# Tuning an antibody against ribosomal protein L6

The starting design is an antibody Fv, a pair of heavy and light variable domains, set against bacterial 50S ribosomal protein L6. Every structure and outcome here is computed; no affinity has been measured.

Target: MTPRLEITHTGYRAVLAGKKLQLALGFSHPIEIDPPAGITFTVETPQKLKVSGVDKEVVGEVAAKIRALRVPDPYKAKGVKYAGEYIRRKAGKAGKVGAAKA

Starting design: VH: EVQLVESGGGLIQPGGSLRLSCAASGLTFGGSVMSWVRQAPGKGLEWVSVITIVGKTNYADSVKGRFTISRDNSKNTLYLQMNSLRAEDTAVYYCARKEYNRTSWGQGTLVTVSS VL: DIQMTQSPSSLSASVGDRVTITCQASQDIERFLNWYQQKPGKAPKLLIYDATKLQTGVPSRFSGSGSGTDFTFTISSLQPEDIATYYCQQTYDESFTFGQGTRLEIK

Predicted starting complex, target first:
Amino acid sequence: MTPRLEITHTGYRAVLAGKKLQLALGFSHPIEIDPPAGITFTVETPQKLKVSGVDKEVVGEVAAKIRALRVPDPYKAKGVKYAGEYIRRKAGKAGKVGAAKA
Amino acid sequence: EVQLVESGGGLIQPGGSLRLSCAASGLTFGGSVMSWVRQAPGKGLEWVSVITIVGKTNYADSVKGRFTISRDNSKNTLYLQMNSLRAEDTAVYYCARKEYNRTSWGQGTLVTVSS
Amino acid sequence: DIQMTQSPSSLSASVGDRVTITCQASQDIERFLNWYQQKPGKAPKLLIYDATKLQTGVPSRFSGSGSGTDFTFTISSLQPEDIATYYCQQTYDESFTFGQGTRLEIK
Repeated sequence: MTPRLEITHTGYRAVLAGKKLQLALGFSHPIEIDPPAGITFTVETPQKLKVSGVDKEVVGEVAAKIRALRVPDPYKAKGVKYAGEYIRRKAGKAGKVGAAKA
Repeated sequence: EVQLVESGGGLIQPGGSLRLSCAASGLTFGGSVMSWVRQAPGKGLEWVSVITIVGKTNYADSVKGRFTISRDNSKNTLYLQMNSLRAEDTAVYYCARKEYNRTSWGQGTLVTVSS
Repeated sequence: DIQMTQSPSSLSASVGDRVTITCQASQDIERFLNWYQQKPGKAPKLLIYDATKLQTGVPSRFSGSGSGTDFTFTISSLQPEDIATYYCQQTYDESFTFGQGTRLEIK
């Protein structure tokens, strides 16, 4: 059981410091996650990571916790998603409200 | 590509202090795990210290209490403050940056600790 | 700190030989192990990461295997340019310790 997670913004990143996962997700402080017993983190690219383990309940819980750290917003889709997860995008609300020209 | 350039090495007497710098050219300095690794003349590689993206630091037992790793992300610069230097600290000191499928190394700076 | 023990400390082999270097960790490090090549006067070069994965641009004659505490680095057919010192490094914890190195020479 190896759910994969993707970071949908190139300014955010995942790295390993030893076995520990460290995440820069645009908050003021980066986040560190110590793998629980039986869990291994793999960082395949700075935007792609994998949660591995034999206990699928624990694997799923850990993966869900990581995704919840920054749920992708519907406008720019910045955040952490499951691999293959569809994120519905909304067009940005932009300045249709502007000064009329003469 | 990231380039790493160490500086600050030189000749120093035992008990002295020296500060090494590693200047990084690149846009992602603060998102990297950074290390100092040293190599005494004719000897193997010895990991010295690490600073992680959350700011945690760790040190080899041989340098704990004497060396301090730090970085200034606004200047893309990694530092190693070395105090109470001993002859056995004589080595080429490398700065290393870890990414998933790459490790970038500087060319090293020589520190010689001798009377 | 996790201790990494390489074997042998040095070896001589002929061009075309299969070369094997081993590395033993003082505790289970899963597959968190890198192999480096260092030529005189140069910074180390990463060859193998995560115990078995070949770095981009590294010839396929280089390979790594193992997990847990016992790891093997292999050159399937030694070439003259492979003269170097080889190091393993654990990447399991935040002490990142190296093995003592294996000096490889051509007979």

Antibody residues carry H: or L: and are numbered sequentially along each chain. Unprefixed residues belong to the target.

The Fv sits across several strands and their connecting loops. CDR-H2 covers Val15, Gln22 and Pro30, while H:Tyr100 in CDR-H3 lies against Val43, Glu44 and Thr45. The light chain meets the Gly18–Lys19 loop and Thr40. Each step mutates the parent, meaning the best design so far.

## Step 1

H:Ile53→Leu/H:Lys56→Ser/H:Asn101→Pro changes an isoleucine touching Val15, Gln22 and Pro30, a lysine salt-bridged to Glu32 but close to Lys20, and an asparagine with no steady contact.

Relative to the parent, the combination seems to disfavor complex formation. The leucine additionally reaches Leu23 and Ala24, and the proline grazes Glu44, but serine cannot replace the salt bridge. That loss may outweigh any relief from Lys20's repulsion.

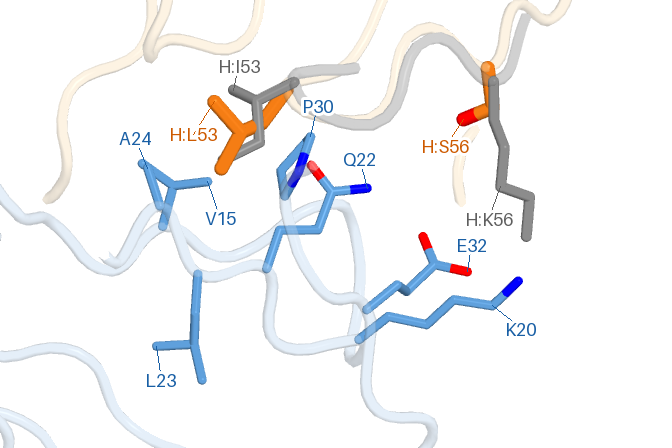
H:Ile53→Leu/H:Lys56→Ser near Lys20, Gln22 and Glu32, with old side chains gray, new ones orange and target residues blue. These views use one predicted model apiece and draw its polar contacts as dashes; some don't hold up in repeat predictions, and the text doesn't count them.

## Step 2

H:Ile53→Leu/H:Tyr100→Thr/H:Asn101→Pro repeats two of those mutations, leaves the lysine alone, and replaces the tyrosine lying along Val43 to Thr45.

The predicted grip is tighter, and this becomes the parent. Leucine again extends its reach, while threonine retains Val43. H:Val33 and H:Lys98 now touch Val15, and H:Lys98 hydrogen-bonds to Leu16's backbone. A smaller, stiffer CDR-H3 may seat more closely, though no mutation can take sole credit.

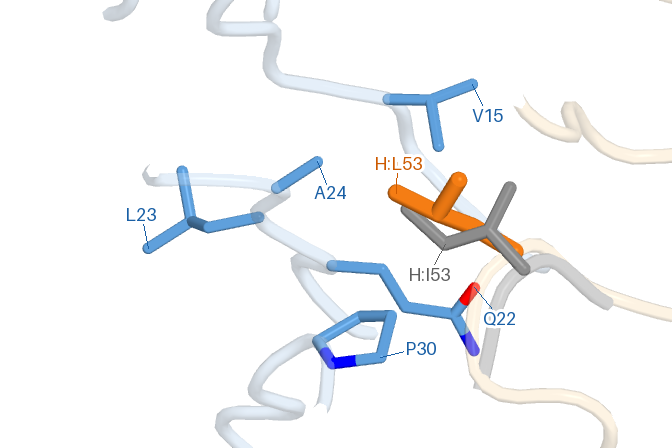
H:Ile53→Leu beside Val15, Gln22, Leu23, Ala24 and Pro30.

## Step 3

H:Val33→Gln/H:Thr100→Leu/L:Tyr92→His alters the residues resting on Val15 and Ala17, on Val43, and on Lys19, respectively.

The computed consequence is a large loss, with no reliable placement of the antibody. Putting a longer, polar glutamine against a nonpolar patch is one plausible cause, but the three mutations cannot be separated.

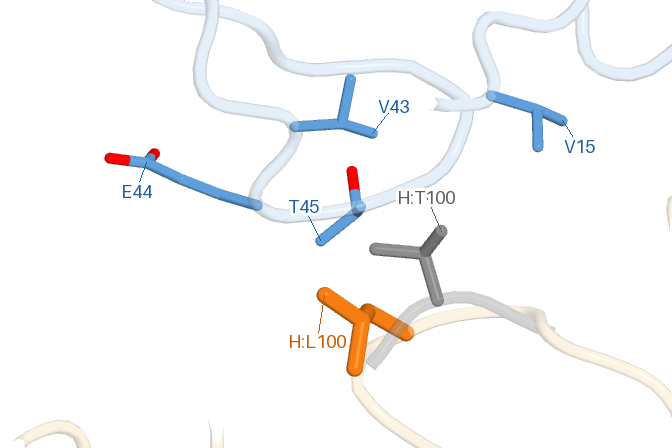
H:Thr100→Leu near Val43, Glu44 and Thr45.

## Step 4

L:Arg31→Asn removes a CDR-L1 charge that has no lasting target contact.

Predicted complex formation is essentially unaffected, so the parent stays. Asparagine also stays clear of the target, which probably explains the tolerance. Contacts between H:Thr28 and Arg13 appear without evident benefit.

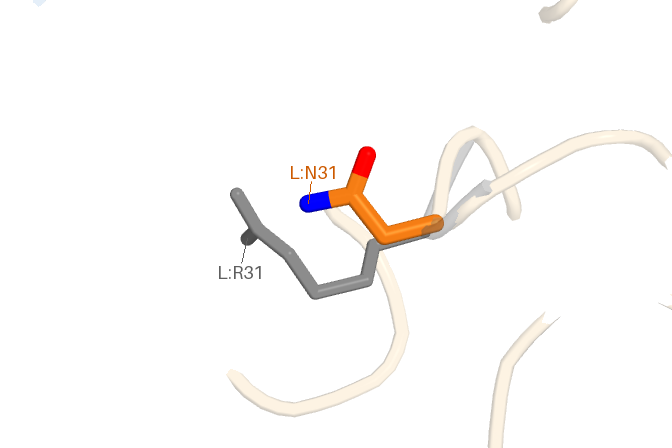
L:Arg31→Asn, with no target residue close enough to draw.

## Step 5

H:Leu53→Ser/H:Val54→Ala shrinks two neighbors that cover the surface around Gln22 and Pro30. Both also hydrogen-bond to Gln22 through their backbones.

The modelled grip is far looser, and no dependable binding pose emerges. Backbone bonds remain chemically possible, so the likelier problem is the loss of nonpolar bulk.

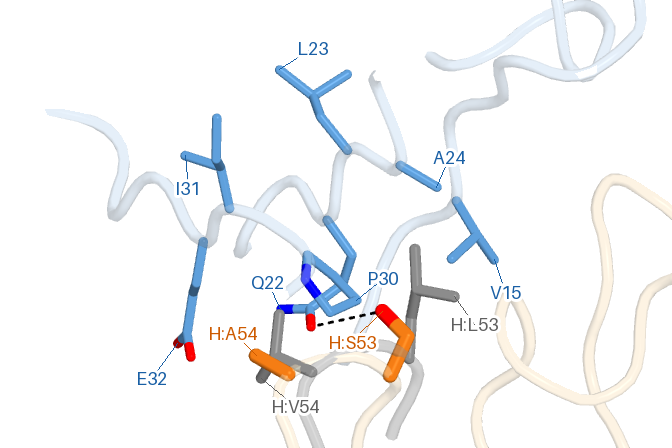
H:Leu53→Ser/H:Val54→Ala near Val15, Gln22 and Pro30.

## Step 6

H:Val33→Ile adds one carbon to the side chain touching Val15 and Ala17.

The predicted result is a large loss. Isoleucine keeps those partners, but H:Lys98 slips off Val15 while H:Glu99 picks up Pro46. Crowding may displace CDR-H3, although the contacts alone hardly explain so big a drop.

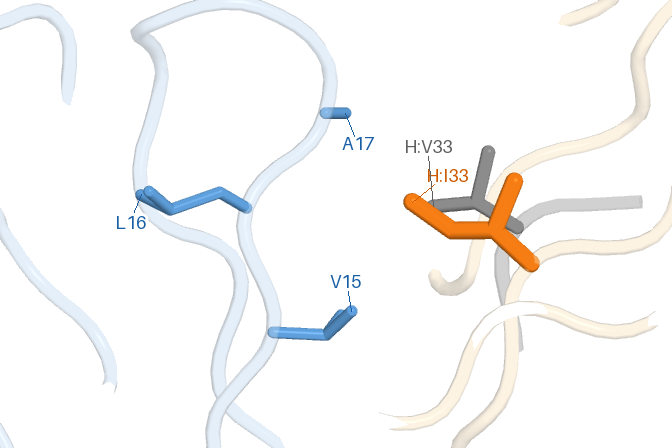
H:Val33→Ile beside Val15, Leu16 and Ala17.

## Step 7

L:Phe96→Tyr adds a hydroxyl to a ring that only brushes Gly18.

This is predicted to favor complex formation and is carried forward. Tyrosine hydrogen-bonds to Gly18's backbone. Glycine has no side chain to grasp, so a polar group reaching its backbone is the likely source of the gain.

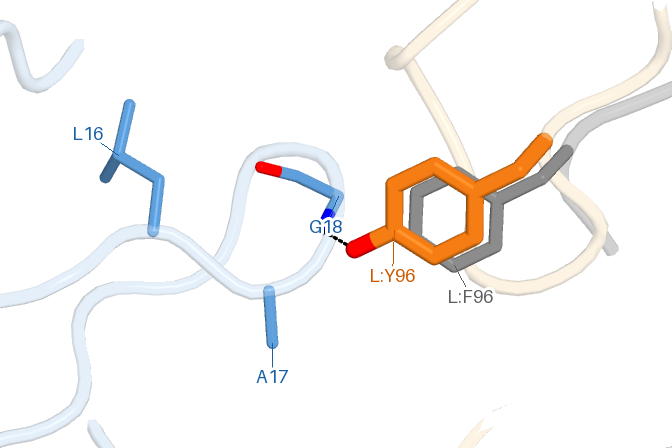
L:Phe96→Tyr beside Leu16, Ala17 and Gly18.

## Step 8

H:Leu53→Ile/L:Asp50→Gln reverts the leucine spanning Val15, Gln22 to Ala24, and Pro30, and replaces an aspartate skimming Thr42.

The computed grip is looser. Isoleucine misses Ala24, and glutamine merely grazes Leu16. H:Val54's bond to Gln22 and H:Lys98's contacts disappear, despite a new H:Glu99–Arg13 salt bridge. Isoleucine's branch near the backbone may fit less well, but the light-chain change could contribute.

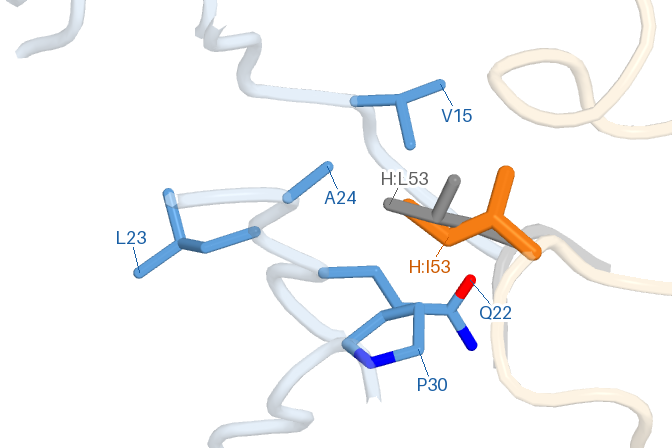
H:Leu53→Ile beside Val15, Gln22, Leu23, Ala24 and Pro30.

## Step 9

H:Leu53→Val/L:Asp50→Thr/L:Thr91→Ile changes the same two positions, plus a threonine at the fringe of Gly18 and Lys19.

A large loss is predicted. Valine reaches neither Leu23 nor Ala24, L:Thr50 makes no steady contact, and L:Ile91 remains peripheral. H:Lys98 again leaves Val15. The shorter reach of H:Val53 is a reasonable suspect, though it is not isolated.

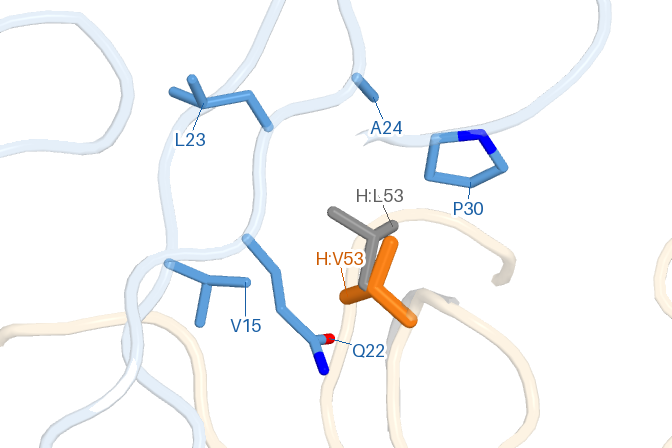
H:Leu53→Val near Val15, Leu23, Ala24 and Pro30.

## Step 10

H:Ser32→Thr/H:Thr103→Val changes a serine in slight contact with Val15 and a threonine with no regular target partner.

The pair appears to favor complex formation in the model and joins the parent. Contacts do not explain why: H:Thr32 still only brushes Val15, and H:Val103 stays away. The mutations might help the loops hold their shape.

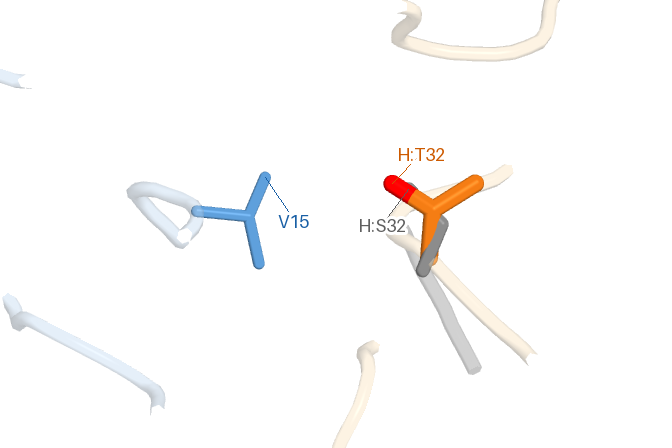
H:Ser32→Thr beside Val15.

## Step 11

L:Glu30→Gln neutralizes a side chain hydrogen-bonded to Thr40.

The expected grip is no tighter or looser, and the parent is retained. Glutamine keeps the bond, suggesting that this neutral partner needs no charge opposite it.

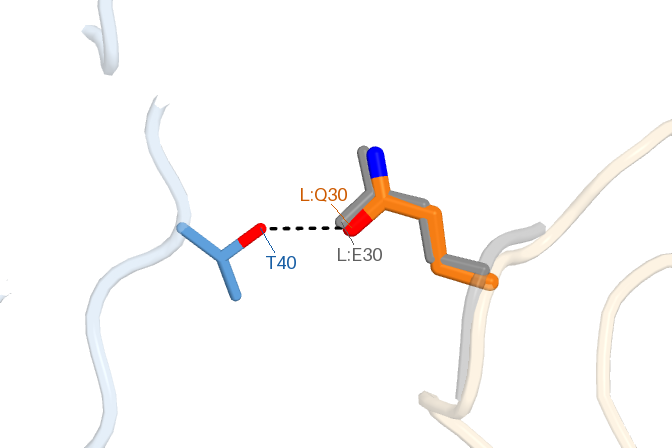
L:Glu30→Gln beside Thr40.

## Step 12

H:Val54→Ile/L:Tyr96→Ile enlarges the valine against Gln22 and Pro30 and replaces the tyrosine bonded to Gly18.

The modelled effect is a large loss. L:Ile96 has no steady contact, and L:Glu94 leaves Ala17. H:Ile54 reaches Glu32, but H:Lys56 no longer nestles against it. Given step 7, losing the tyrosine probably accounts for part of the drop.

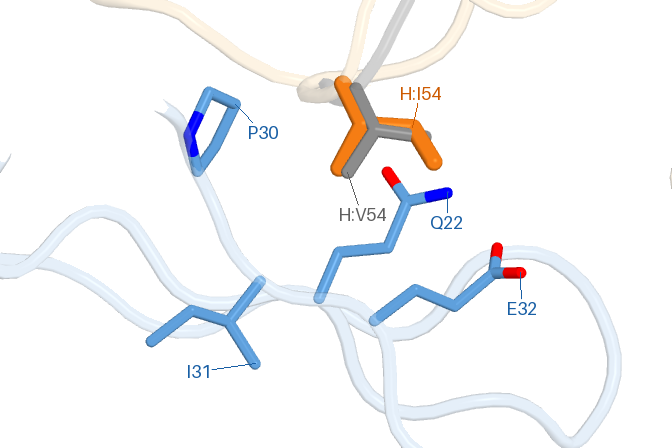
H:Val54→Ile near Gln22, Pro30 and Glu32.

## Step 13

H:Val54→Arg/L:Tyr92→Gln replaces that same valine, along with a tyrosine that lies against Lys19 and hydrogen-bonds to it.

The prediction strongly disfavors complex formation. Arginine bonds to Pro30's backbone and touches Glu32, again at the expense of H:Lys56's packing. Glutamine keeps only the backbone-to-backbone bond with Lys19. Both crowding near Glu32 and the missing ring may matter.

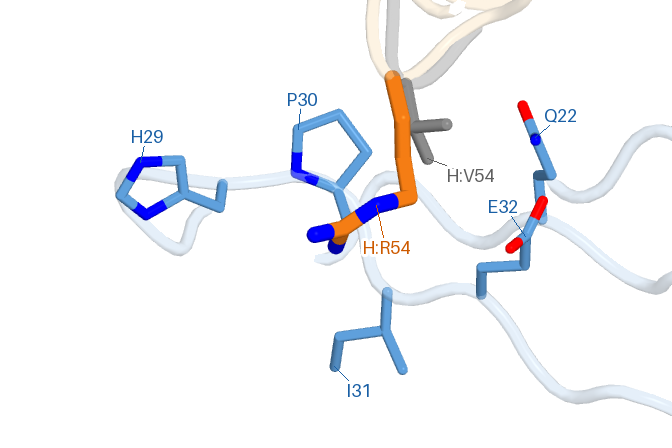
H:Val54→Arg near Gln22, Pro30 and Glu32.

## Step 14

H:Phe29→Pro/H:Thr52→Ser changes a phenylalanine whose backbone bonds to Arg13, and a threonine that touches Ala17 and bonds to Gln22.

The computed grip is about the same, so the parent stands. The Arg13 and Ala17 contacts go, while serine's hydroxyl preserves the Gln22 bond. The lost contacts appear dispensable, unless the mutations offset each other.

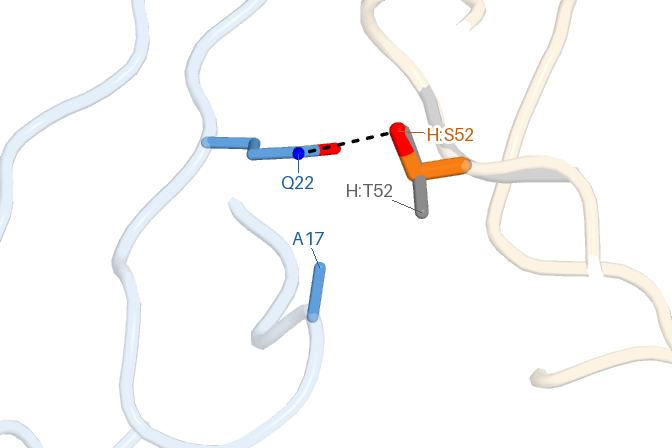
H:Thr52→Ser beside Ala17 and Gln22.

## Step 15

H:Leu53→Arg puts a long, charged side chain where leucine meets Val15, Gln22, Leu23 and Pro30.

The predicted loss is large, and the complex has no trustworthy arrangement. Burying a charge on this mostly nonpolar patch, near the positive Arg13, is probably costly.

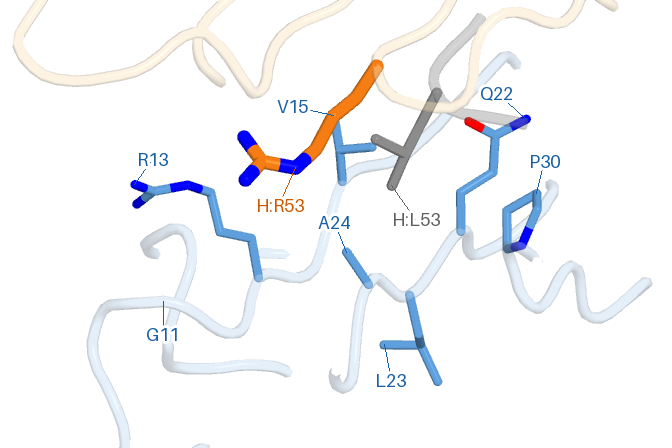
H:Leu53→Arg near Arg13, Val15, Gln22 and Pro30.

## Step 16

H:Lys98→Leu/L:Tyr92→Gln replaces the lysine touching Val15 and bonded to Leu16's backbone, together with the tyrosine against Lys19.

The combination seems to disfavor complex formation. Leucine makes no steady contact, and glutamine again keeps only its backbone bond. H:Thr100 leaves Val43 and Thr45 as H:Glu99 and H:Arg102 find new contacts, suggesting that CDR-H3 shifts. Either mutation could be responsible.

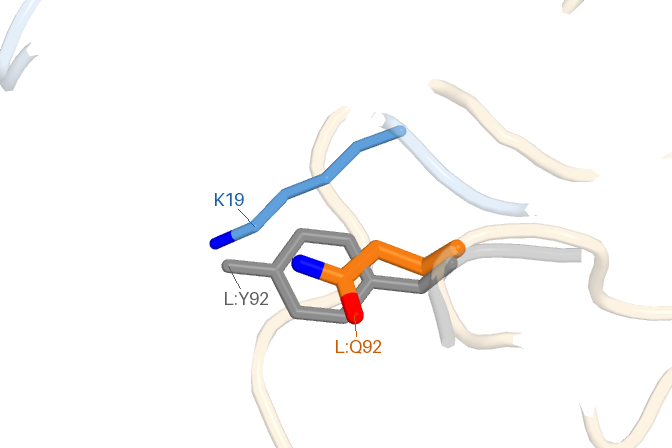
L:Tyr92→Gln beside Lys19.

## What this target wants

The best design comes from step 10 and is predicted to bind far better than the start, with a confidently modelled interface. It carries H:Ser32→Thr/H:Ile53→Leu/H:Tyr100→Thr/H:Asn101→Pro/H:Thr103→Val/L:Phe96→Tyr.

Final design: VH: EVQLVESGGGLIQPGGSLRLSCAASGLTFGGTVMSWVRQAPGKGLEWVSVITLVGKTNYADSVKGRFTISRDNSKNTLYLQMNSLRAEDTAVYYCARKETPRVSWGQGTLVTVSS VL: DIQMTQSPSSLSASVGDRVTITCQASQDIERFLNWYQQKPGKAPKLLIYDATKLQTGVPSRFSGSGSGTDFTFTISSLQPEDIATYYCQQTYDESYTFGQGTRLEIK

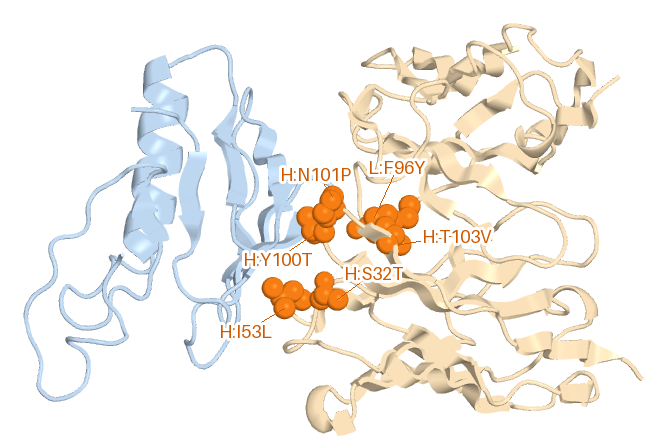
The final complex, with the target pale blue, the antibody pale orange and mutated side chains as orange spheres.

The predictions favor closely fitted nonpolar side chains over Val15, Ala17 and Pro30: leucine at H:53 and valine at H:33 and H:54. Around them, they favor hydrogen bonds to the target's backbone, from H:Lys98 to Leu16, L:Tyr92 to Lys19 and L:Tyr96 to Gly18. H:Lys56 supplies a positive partner for Glu32, and the compact H:Thr100 suffices beside Val43. A hydroxyl at H:52 serves Gln22, and a polar L:30, charged or neutral, serves Thr40.

The clearest things to avoid, by these predictions, are extra bulk at H:33, arginine at H:53 and losing the hydroxyl at L:96. Shrinking H:53, enlarging H:54, and replacing H:Lys56, H:Lys98 or L:Tyr92 also look unfavorable, though those changes are only seen alongside other mutations.